The target is peptidase M15A from Bacillota, or possibly one domain of it.

Target sequence: MNNIQISKNFKLKEFQCGDGGYQVRLDSQVLKKLQELREQTGRPVLINSGYRTPSYNQQVGGSPRSQHLLGKAADIMVPGMELESLARVAEGIGFGGIGIYRTFIHVDVRSEKVRWKG

Starting antibody Fv, with heavy (HC) and light (LC) chains each numbered sequentially: VH: EVQLQQSGPGLVKPSQTLSLTCAISGDSVSTGGMAWNWIRQSPSRGLEWLGRTIYKLKWQNDYAVSVKSRITINPDTSKNQFSLQLNSVTPEDTAVYYCARKIDESDGDPGQFALGVWGQGTMVTVSS VL: QAVVTQPASVSGSPGQSITISCTGTSSNIGEWYQVSWYQQHPGKAPKLIIYENKYRASGISYRFSGSKSGNTASLTISGLQAEDEANYYCSSYDGEISFGGGTKVTVL

Computed backbone of the complex, before any changes:
């Protein structure tokens, strides 16, 4: 059931689709960069959303071309850390897409640098 | 092809409620993640975004701070429409009102706030 | 009051290139913000030209291009034609959609 350690601080189940099923996809660059972010912040990184199945992505109003559909994105927060500061750390690590929302940031490994507020 | 057709009265008395309707063809108001917006335009204030309704697991509304206390945007899935109600109007609410759909194109997760399809506009005058 | 600033007017001769600026701050035009551009002919609704700073909307001529540097977004119209005479608005999002005051383009 995805309860598998896949890096020092992350288990596969943290990235599975939020629909109550067990489907998961995770690009190795996402994992690598998130582990680096965990080490730089020194704080637990909470994964609010990882992989989304096509049907779940539609239900939550996600883009038809969302990086979450490919396992290339994560919505994250770090308790006790301001979102703008977290986004700057993520930028320094080299995430391609970074979006700042009210309670979390989105990070992804797309090739083009994209920044937004949601 | 998506089209938006507006309807509603062009004259409203001060202190009353402005009500407009936007009918949708070529799409569904309940399409997941699609946002349905109201905008107005006046010579003194130019283009102003008023708010939007969007379906994401449930209906969610976002309103401009300047009108938040007076505005309601309602989807109507049975008629495939969405409406604007603006309460307690004054002559400063005189404008051309537009409905608009968020652009359907996306290259991923960025919030899409660009308005790709617009209604024809409705001139609303607030006058005694 | 517009949150972002555009020149009131820009003019050019047929065949020339013109550029319309949209200037804001790091809080509405800078790195973390997406800019869109709209064209509006008299008596018509606005029409989306550019979204996400630089992408042309479907059916928009390659003569229109968008860019952003620092806190300034730019719309460039190359090969200026009479039908380009219109008002042009930029917009950005910071919790709400904000529009610039508009720029009237005149073709001489």
């Amino acid at each position: 059931m995805n309860n598998i350690q896949i890096s020092k601080n992350f288990k596969l189940k943290e990235f599975q689709c939020g629909d109550g099923g067990y489907q998961v996809r995770l690009d190795s660059q996402v994992l690598k960069k998130l582990q680096e972010l965990r080490e730089q912040t020194g704080r637990p990184v909470l994964i609010n959303s990882g992989y989304r199945t096509p049907s779940y992505n539609q239900q939550v109003g996600g883009s038809p071309r969302s990086q979450h559909l490919l396992g290339k994105a994560a919505d994250i927060m770090v308790p006790g850390m301001e979102l703008e500061s977290l986004a700057r750390v993520a930028e320094g690590i080299g995430f391609g897409g970074i979006g700042i929302y009210r309670t979390f940031i989105h990070v992804d490994v797309r090739s083009e640098k994209v920044r937004w507020k949601g | 092809e998506v089209q938006l057709q507006q309807s509603g009265p062009g004259l409203v008395k001060p202190s009353q409620t402005l009500s407009l309707t936007c009918a949708i063809s070529g799409d569904s108001v309940s399409t997941g993640g699609m946002a349905w917006n109201w905008i107005r335009q006046s010579p003194s204030r130019g283009l102003e975004w008023l708010g939007r309704t969007i379906y994401k697991l449930k209906w969610q509304n976002d309103y401009a701070v300047s009108v938040k206390s007076r505005i309601t945007i309602n989807p109507d899935t049975s008629k495939n429409q969405f409406s604007l109600q603006l309460n307690s109007v004054t002559p400063e609410d005189t404008a051309v009102y537009y409905c608009a759909r968020k652009i359907d194109e996306s290259d991923g997760d960025p919030g899409q706030f660009a308005l790709g399809v617009w209604g024809q506009g409705t001139m609303v005058t607030v006058s005694s | 009051q517009a949150v972002v600033t555009q020149p009131a007017s820009v003019s050019g001769s047929p065949g020339q290139s013109i550029t319309i600026s949209c200037t804001g701050t790091s809080s509405n035009i800078g790195e973390w913000y997406q800019v869109s551009w709209y064209q509006q002919h008299p008596g018509k609704a606005p029409k989306l030209i550019i979204y996400e700073n630089k992408y042309r909307a479907s059916g928009i001529s390659y003569r229109f291009s968008g860019s952003k540097s620092g806190n300034t977004a730019s719309l460039t119209i190359s090969g200026l034609q009479a039908e380009d005479e219109a008002n042009y608005y930029c917009s950005s999002y910071d919790g709400e959609i904000s529009f610039g005051g508009g720029t009237k383009v005149t073709v001489l």

Every structure here, and every verdict on whether binding rises, falls or holds, is computed rather than measured.

Does HC G32A/F113H bind more tightly or more loosely than the starting antibody? More tightly, the prediction says, so it becomes the parent sequence. HC Ala32 in CDR-H1 grazes target Gln58 and Gly61, as the glycine did, and now Gln59 too. HC His113 in CDR-H3 adds a light touch on target Gly118 to the phenylalanine's on Lys117. Elsewhere, salt bridges form from HC Asp62 to target Arg102 and from LC Asp94 to target Lys117, while contacts with target Gln59, Val60 and Arg115 are lost. The new charge pairs may explain the gain, but neither mutation can be credited alone.

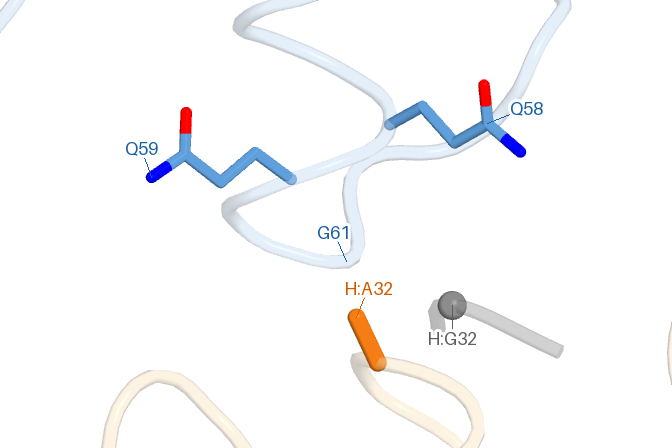
HC G32A beside target Gln58, Gln59 and Gly61, with the old side chain in gray, the new one in orange and target residues in blue. These views use one predicted model apiece and draw its polar contacts as dashes; the text counts only contacts that most of the models share.

Should we prioritize HC A32G/G111V? There is no particular reason to: predicted binding is about the same, and the parent sequence stays. Restoring HC Gly32 leaves it just brushing target Gly61. In CDR-H3, HC Val111 settles against target Tyr101, Trp116 and Gly118, where glycine made little contact. However, LC Trp32 loses its backbone hydrogen bond to target Lys117, so gains and losses may cancel.

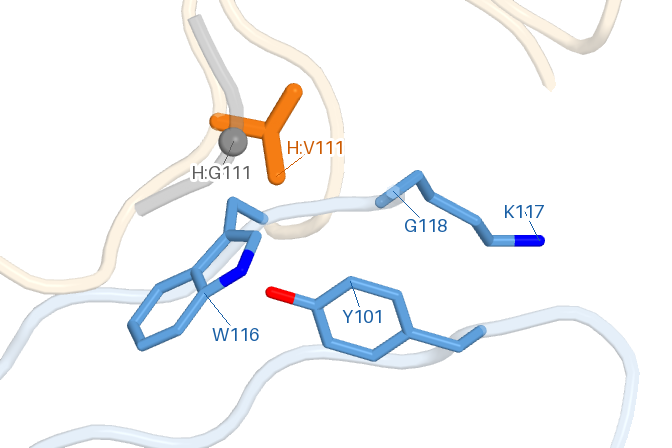
HC G111V with target Tyr101, Trp116, Lys117 and Gly118.

How does HC D109N with LC Q34Y stack up against the parent sequence? Behind it, by prediction. HC Asp109 in CDR-H3 forms a salt bridge with target Arg110, hydrogen-bonds to Ser66, Gln67 and Tyr101, and rests against His106 and Trp116. Asparagine, similar in shape but neutral, only skims target Ser63 and Val114. LC Tyr34 gains packing against target Trp116, which seems too little to replace that polar network.

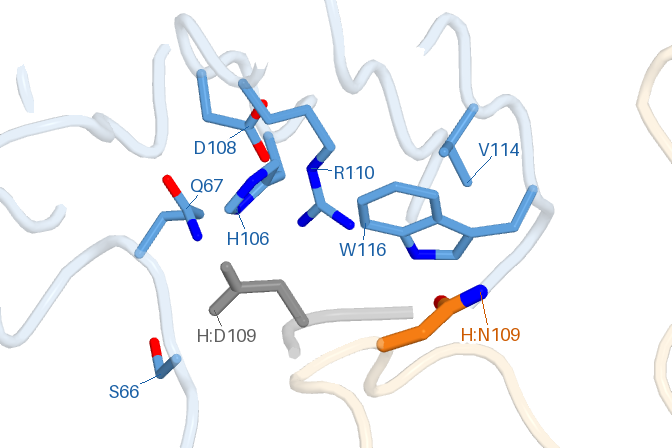
HC D109N among target Ser66, Gln67, His106, Asp108, Arg110, Val114 and Trp116.

Does HC P110G tighten or loosen binding? It is predicted to tighten it, and is carried forward. The CDR-H3 proline lay against target Trp116, which glycine hardly reaches. Yet neighboring HC Asp109 gains a backbone hydrogen bond to that tryptophan, and LC Tyr55 a hydrogen bond to target Glu112. Removing proline's rigid ring plausibly lets the loop settle into a better fit.

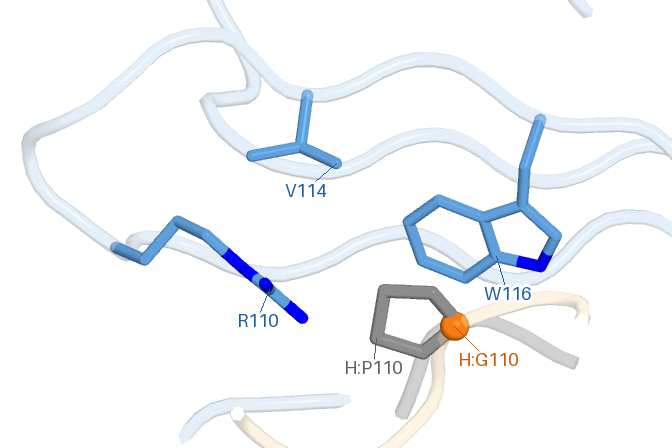
HC P110G near target Arg110, Val114 and Trp116.

Is HC K56L/G111T worth prioritizing? No, computed binding falls sharply. HC Leu56 in CDR-H2 sits more closely against target Val60 than lysine did, and HC Thr111 adds a hydrogen bond to target Tyr101 and packing against Gly118. Meanwhile, the backbone bonds from HC Asp109 to target Trp116 and from LC Trp32 to target Lys117 disappear. The new contacts may come at the expense of the surrounding fit.

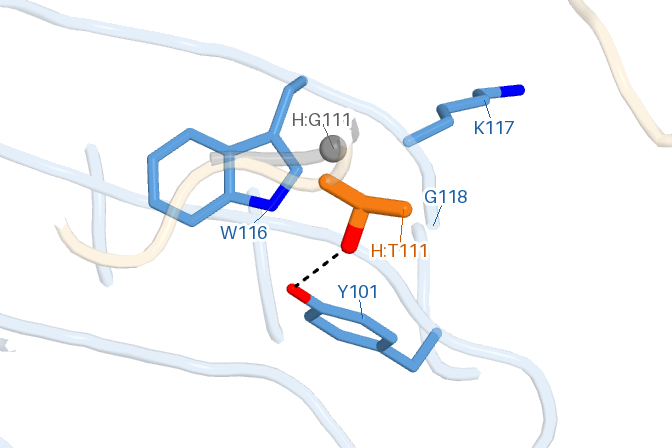
HC G111T with target Tyr101, Trp116, Lys117 and Gly118.

Where does LC D94M land relative to the parent sequence? Behind it in predicted binding. LC Asp94 in CDR-L3 forms a salt bridge with target Lys117, whereas methionine finds no lasting contact. With nothing else changing at the interface, the lost charge pair is the likely cause.

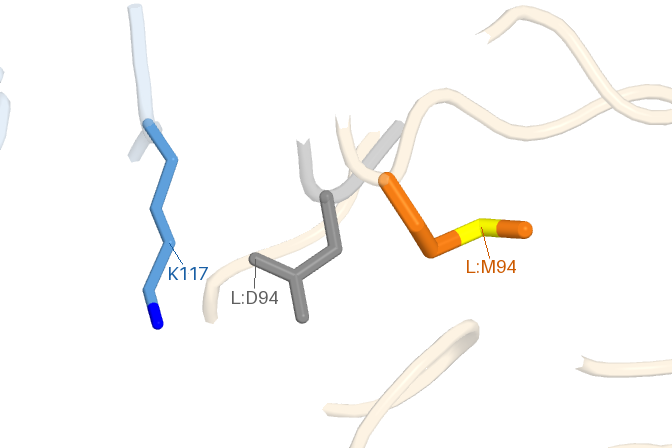
LC D94M and target Lys117.

Will LC Y33E hold the target more tightly or more loosely? More tightly, as modelled, and it joins the parent sequence. LC Tyr33 lay along target Lys117 and hydrogen-bonded to it; glutamate makes a salt bridge instead. LC Tyr93 also gains packing against that lysine and a hydrogen bond to the backbone of target Gly118. Another acid appears to suit the lysine's positive tip, while a nearby ring takes over the packing.

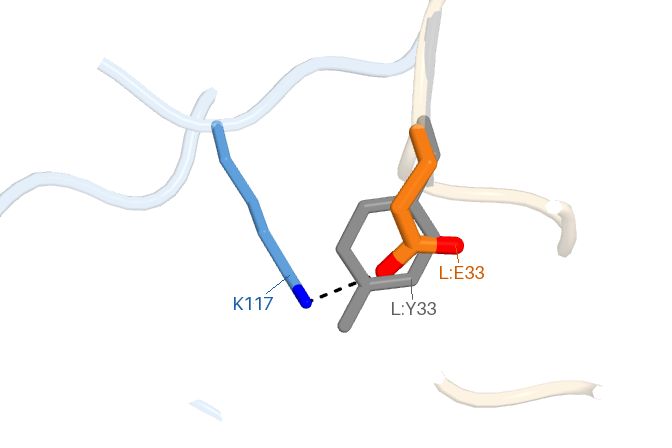
LC Y33E and target Lys117.

Should HC G108T with LC W32Y be a priority? Yes, predicted binding rises, and both mutations are kept. LC Trp32 covered a patch including target Ala87, Ile98, Ile100, Arg115 and Lys117. Tyrosine keeps most of that, along with the backbone bond to Lys117, and adds packing against target Trp116 and a hydrogen bond to Glu91, a good match for a greasy patch with a polar edge. In CDR-H3, HC Thr108 trades glycine's backbone bond to target Ser63 for contact with Trp116. HC Glu105 and Ser106 now engage Ser63, though HC Asp109 lets go of target Gln67 and His106. Either mutation could be driving the gain.

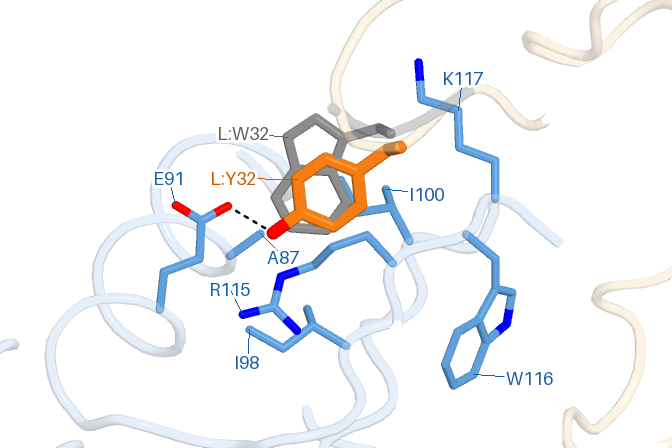
LC W32Y with target Ala87, Glu91, Ile98, Ile100, Arg115, Trp116 and Lys117.

How does HC G111L compare with the parent sequence? It is predicted to trail. Glycine lightly touched target Trp116 and Lys117, and leucine, for all its bulk, only grazes Tyr101 and Lys117. HC Asp109 regains target Gln67 and His106 but loses its current salt bridge to Arg52 and hydrogen bond to Ser63. Leucine seems to shift the loop without earning much contact of its own.

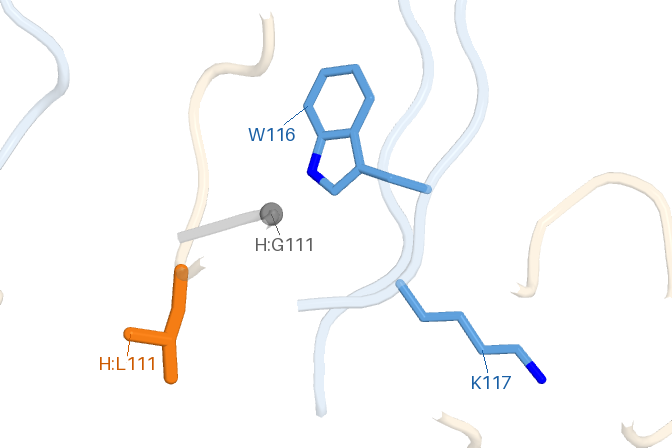
HC G111L near target Trp116 and Lys117.

Is binding tighter or looser for HC D109L with LC E33Q? Far looser, according to the prediction. Leucine gives up HC Asp109's bonds to target Arg52, Ser63, Ser66 and Tyr101, and merely brushes Arg110. LC Gln33 cannot keep the salt bridge to target Lys117. Each mutation removes an acid from a basic partner, so both probably contribute.

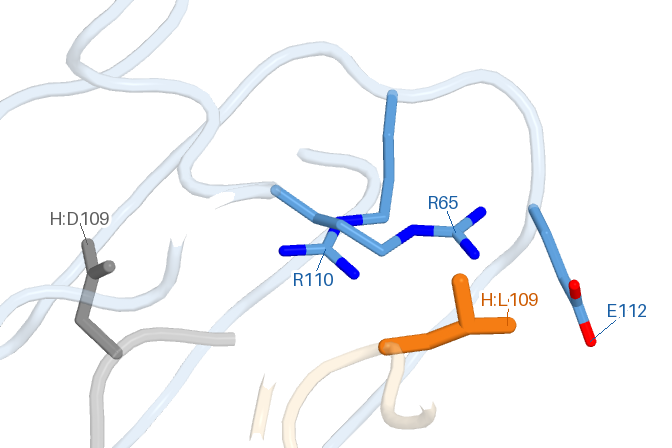
HC D109L near target Arg65, Arg110 and Glu112, with the old binder laid onto the new pose.

Would HC D107P be one to prioritize? No, expected binding drops. Proline at this CDR-H3 position preserves the backbone hydrogen bond to target Arg110 but loses the aspartate's salt bridge with target Arg65. Packing against target Ser63 and Gly118 also slips elsewhere. The missing charge is a likely cause, and a stiffer loop may add to it.

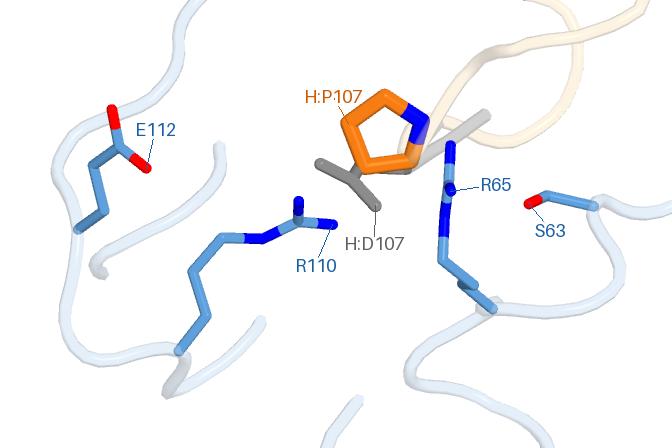
HC D107P with target Ser63, Arg65, Arg110 and Glu112.

How does LC E31D/Y32L fare against the parent sequence? The prediction puts it far behind. LC Glu31 in CDR-L1 forms salt bridges with target Lys113 and Arg115; aspartate has the same charge but makes neither, perhaps because it is too short. LC Leu32 still meets target Arg115, Trp116 and Lys117, but loses Ile98, Ile100 and the hydrogen bonds to Glu91 and the Lys117 backbone. Reach may matter at both positions.

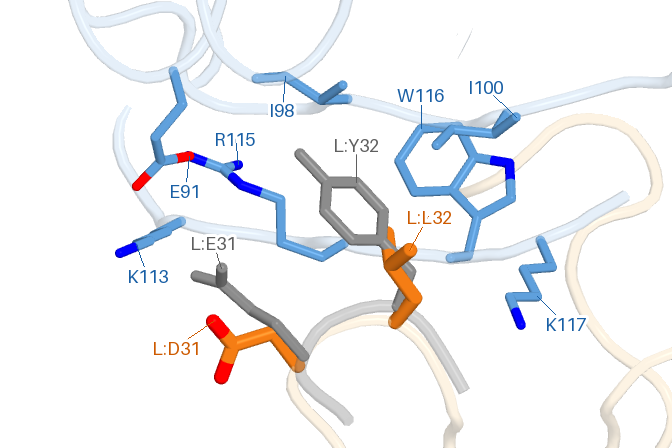
LC E31D and Y32L with target Glu91, Ile98, Ile100, Lys113, Arg115, Trp116 and Lys117.

Does HC K56P/D109I strengthen or weaken binding? It weakens predicted binding greatly. HC Pro56, like the lysine, is only in glancing contact with target Val60, and neighboring HC Leu57 loses its hold there. HC Ile109 leans on target Val114 in place of the aspartate's whole polar network, and HC Asp107 parts from target Arg65. Hydrophobic contact again looks a poor substitute for Asp109, though the proline may share the blame.

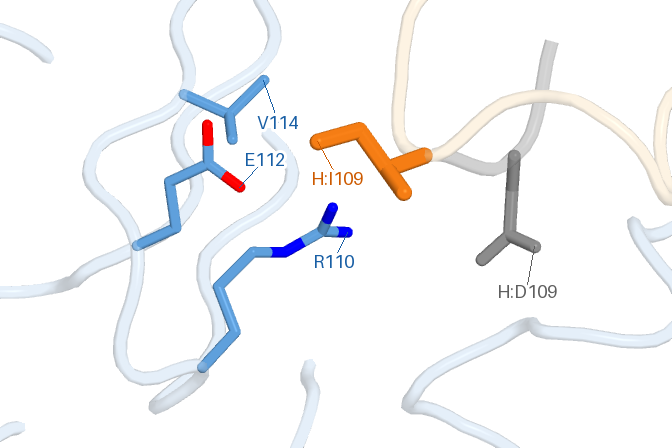
HC D109I near target Arg110, Glu112 and Val114, with the old binder laid onto the new pose.

Should LC Q34D/Y93E move up the queue? No, modelled binding falls steeply. LC Gln34 hydrogen-bonded to the backbone of target Arg115, which the shorter aspartate scarcely touches. LC Tyr93 in CDR-L3 lay against target Lys117 and Gly118 and hydrogen-bonded to the latter's backbone, while glutamate makes no stable contact. Extra negative charge near these basic residues apparently cannot replace well-placed hydrogen bonds and packing.

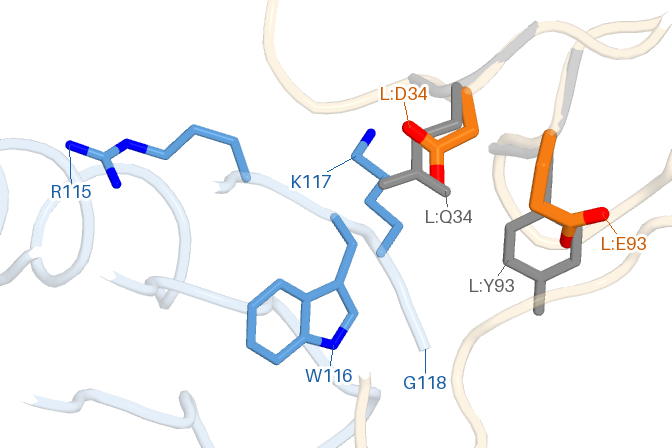
LC Q34D and Y93E with target Arg115, Trp116, Lys117 and Gly118.

How does HC T108S with LC E31K measure up to the parent sequence? Far behind, in the computed comparison. HC Ser108 lacks threonine's methyl group and swaps contact with target Trp116 for a backbone bond to Ser63, while HC Asp109 loses target Arg52. LC Lys31 finds a salt bridge with target Glu84 but abandons those with Lys113 and Arg115. Reversing the charge beside these basic residues is a plausible culprit, though its effect is not isolated.

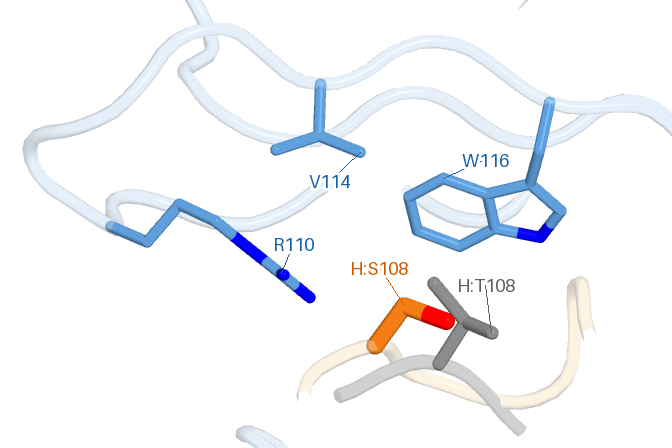
HC T108S near target Arg110, Val114 and Trp116.

Does HC D109S bind more tightly or more loosely than the parent sequence? More loosely, by prediction. Serine is small and polar, yet it keeps none of the aspartate's bonds and only skims target Ser63, Arg110 and Trp116. HC Asp107 also loses its backbone bond to target Arg110. As a lone mutation, this is the clearest sign that Asp109 itself matters, probably through both charge and shape.

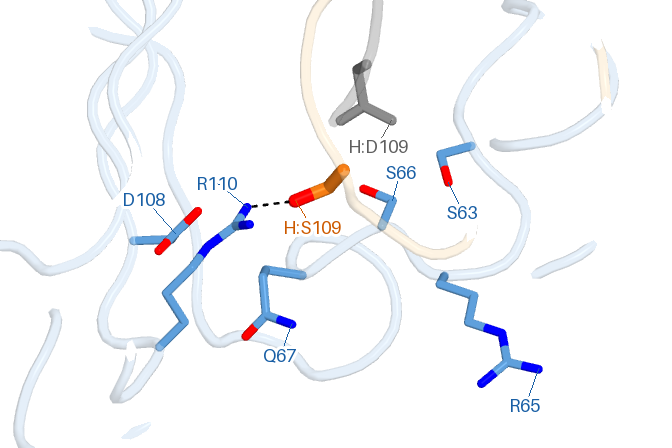
HC D109S among target Ser63, Arg65, Ser66, Gln67, Asp108 and Arg110, with the old binder laid onto the new pose.

Does HC E105L/G111D deserve priority? No, predicted binding declines. HC Glu105 in CDR-H3 rested against target Ser63, and leucine loses touch with the target. HC Asp111 gains packing against target Tyr101 and Gly118, but HC Ser106 and Asp109 lose their hydrogen bonds to target Ser63, and Asp109 its salt bridge to Arg52. Either mutation could be unsettling the loop.

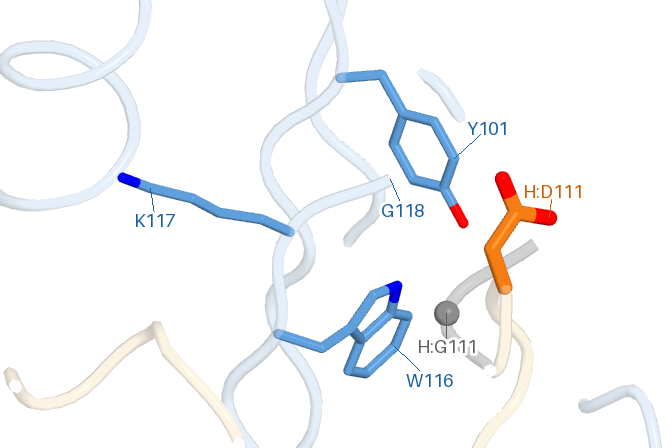
HC G111D with target Tyr101, Trp116, Lys117 and Gly118.

The best design overall carries HC G32A/G108T/P110G/F113H and LC W32Y/Y33E. It is predicted to bind far better than the starting antibody, with a confidently modelled interface.

Final sequence: VH: EVQLQQSGPGLVKPSQTLSLTCAISGDSVSTAGMAWNWIRQSPSRGLEWLGRTIYKLKWQNDYAVSVKSRITINPDTSKNQFSLQLNSVTPEDTAVYYCARKIDESDTDGGQHALGVWGQGTMVTVSS VL: QAVVTQPASVSGSPGQSITISCTGTSSNIGEYEQVSWYQQHPGKAPKLIIYENKYRASGISYRFSGSKSGNTASLTISGLQAEDEANYYCSSYDGEISFGGGTKVTVL

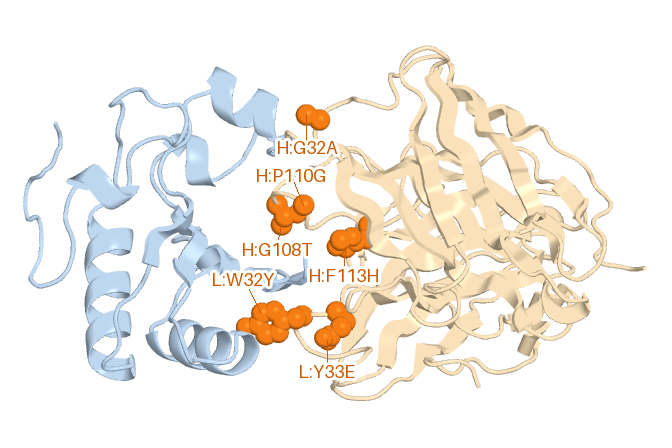
The final complex, with the target in pale blue, the binder in pale orange and side chains that differ from the start as orange spheres.

For this target, the predictions favor precisely placed acids. In CDR-H3, HC Asp109 engages target Arg52, Ser63, Ser66 and Tyr101, and every variant replacing it fared worse, while HC Asp107 pairs with target Arg65. LC Glu33 and Asp94 share target Lys117, and LC Glu31 reaches target Lys113 and Arg115.

They also favor aromatic rings that can hydrogen-bond: LC Tyr32 over target Ile98 and Ile100 with its hydroxyl near Glu91, and LC Tyr93 against target Lys117 and Gly118. LC Gln34 supplies a bond to the target's Arg115 backbone, and HC Thr108 a compact contact with target Trp116. The support for these residues, and for LC Glu31, comes from paired mutations and is less certain.

Glycine is preferred to proline at HC 110 and is the safest choice at HC 111, where no variant with a larger side chain came out ahead. The predictions argue against neutralizing, shortening or reversing the key acids, replacing the tyrosines with smaller residues, or adding local packing that costs the hydrogen bonds and salt bridges around it.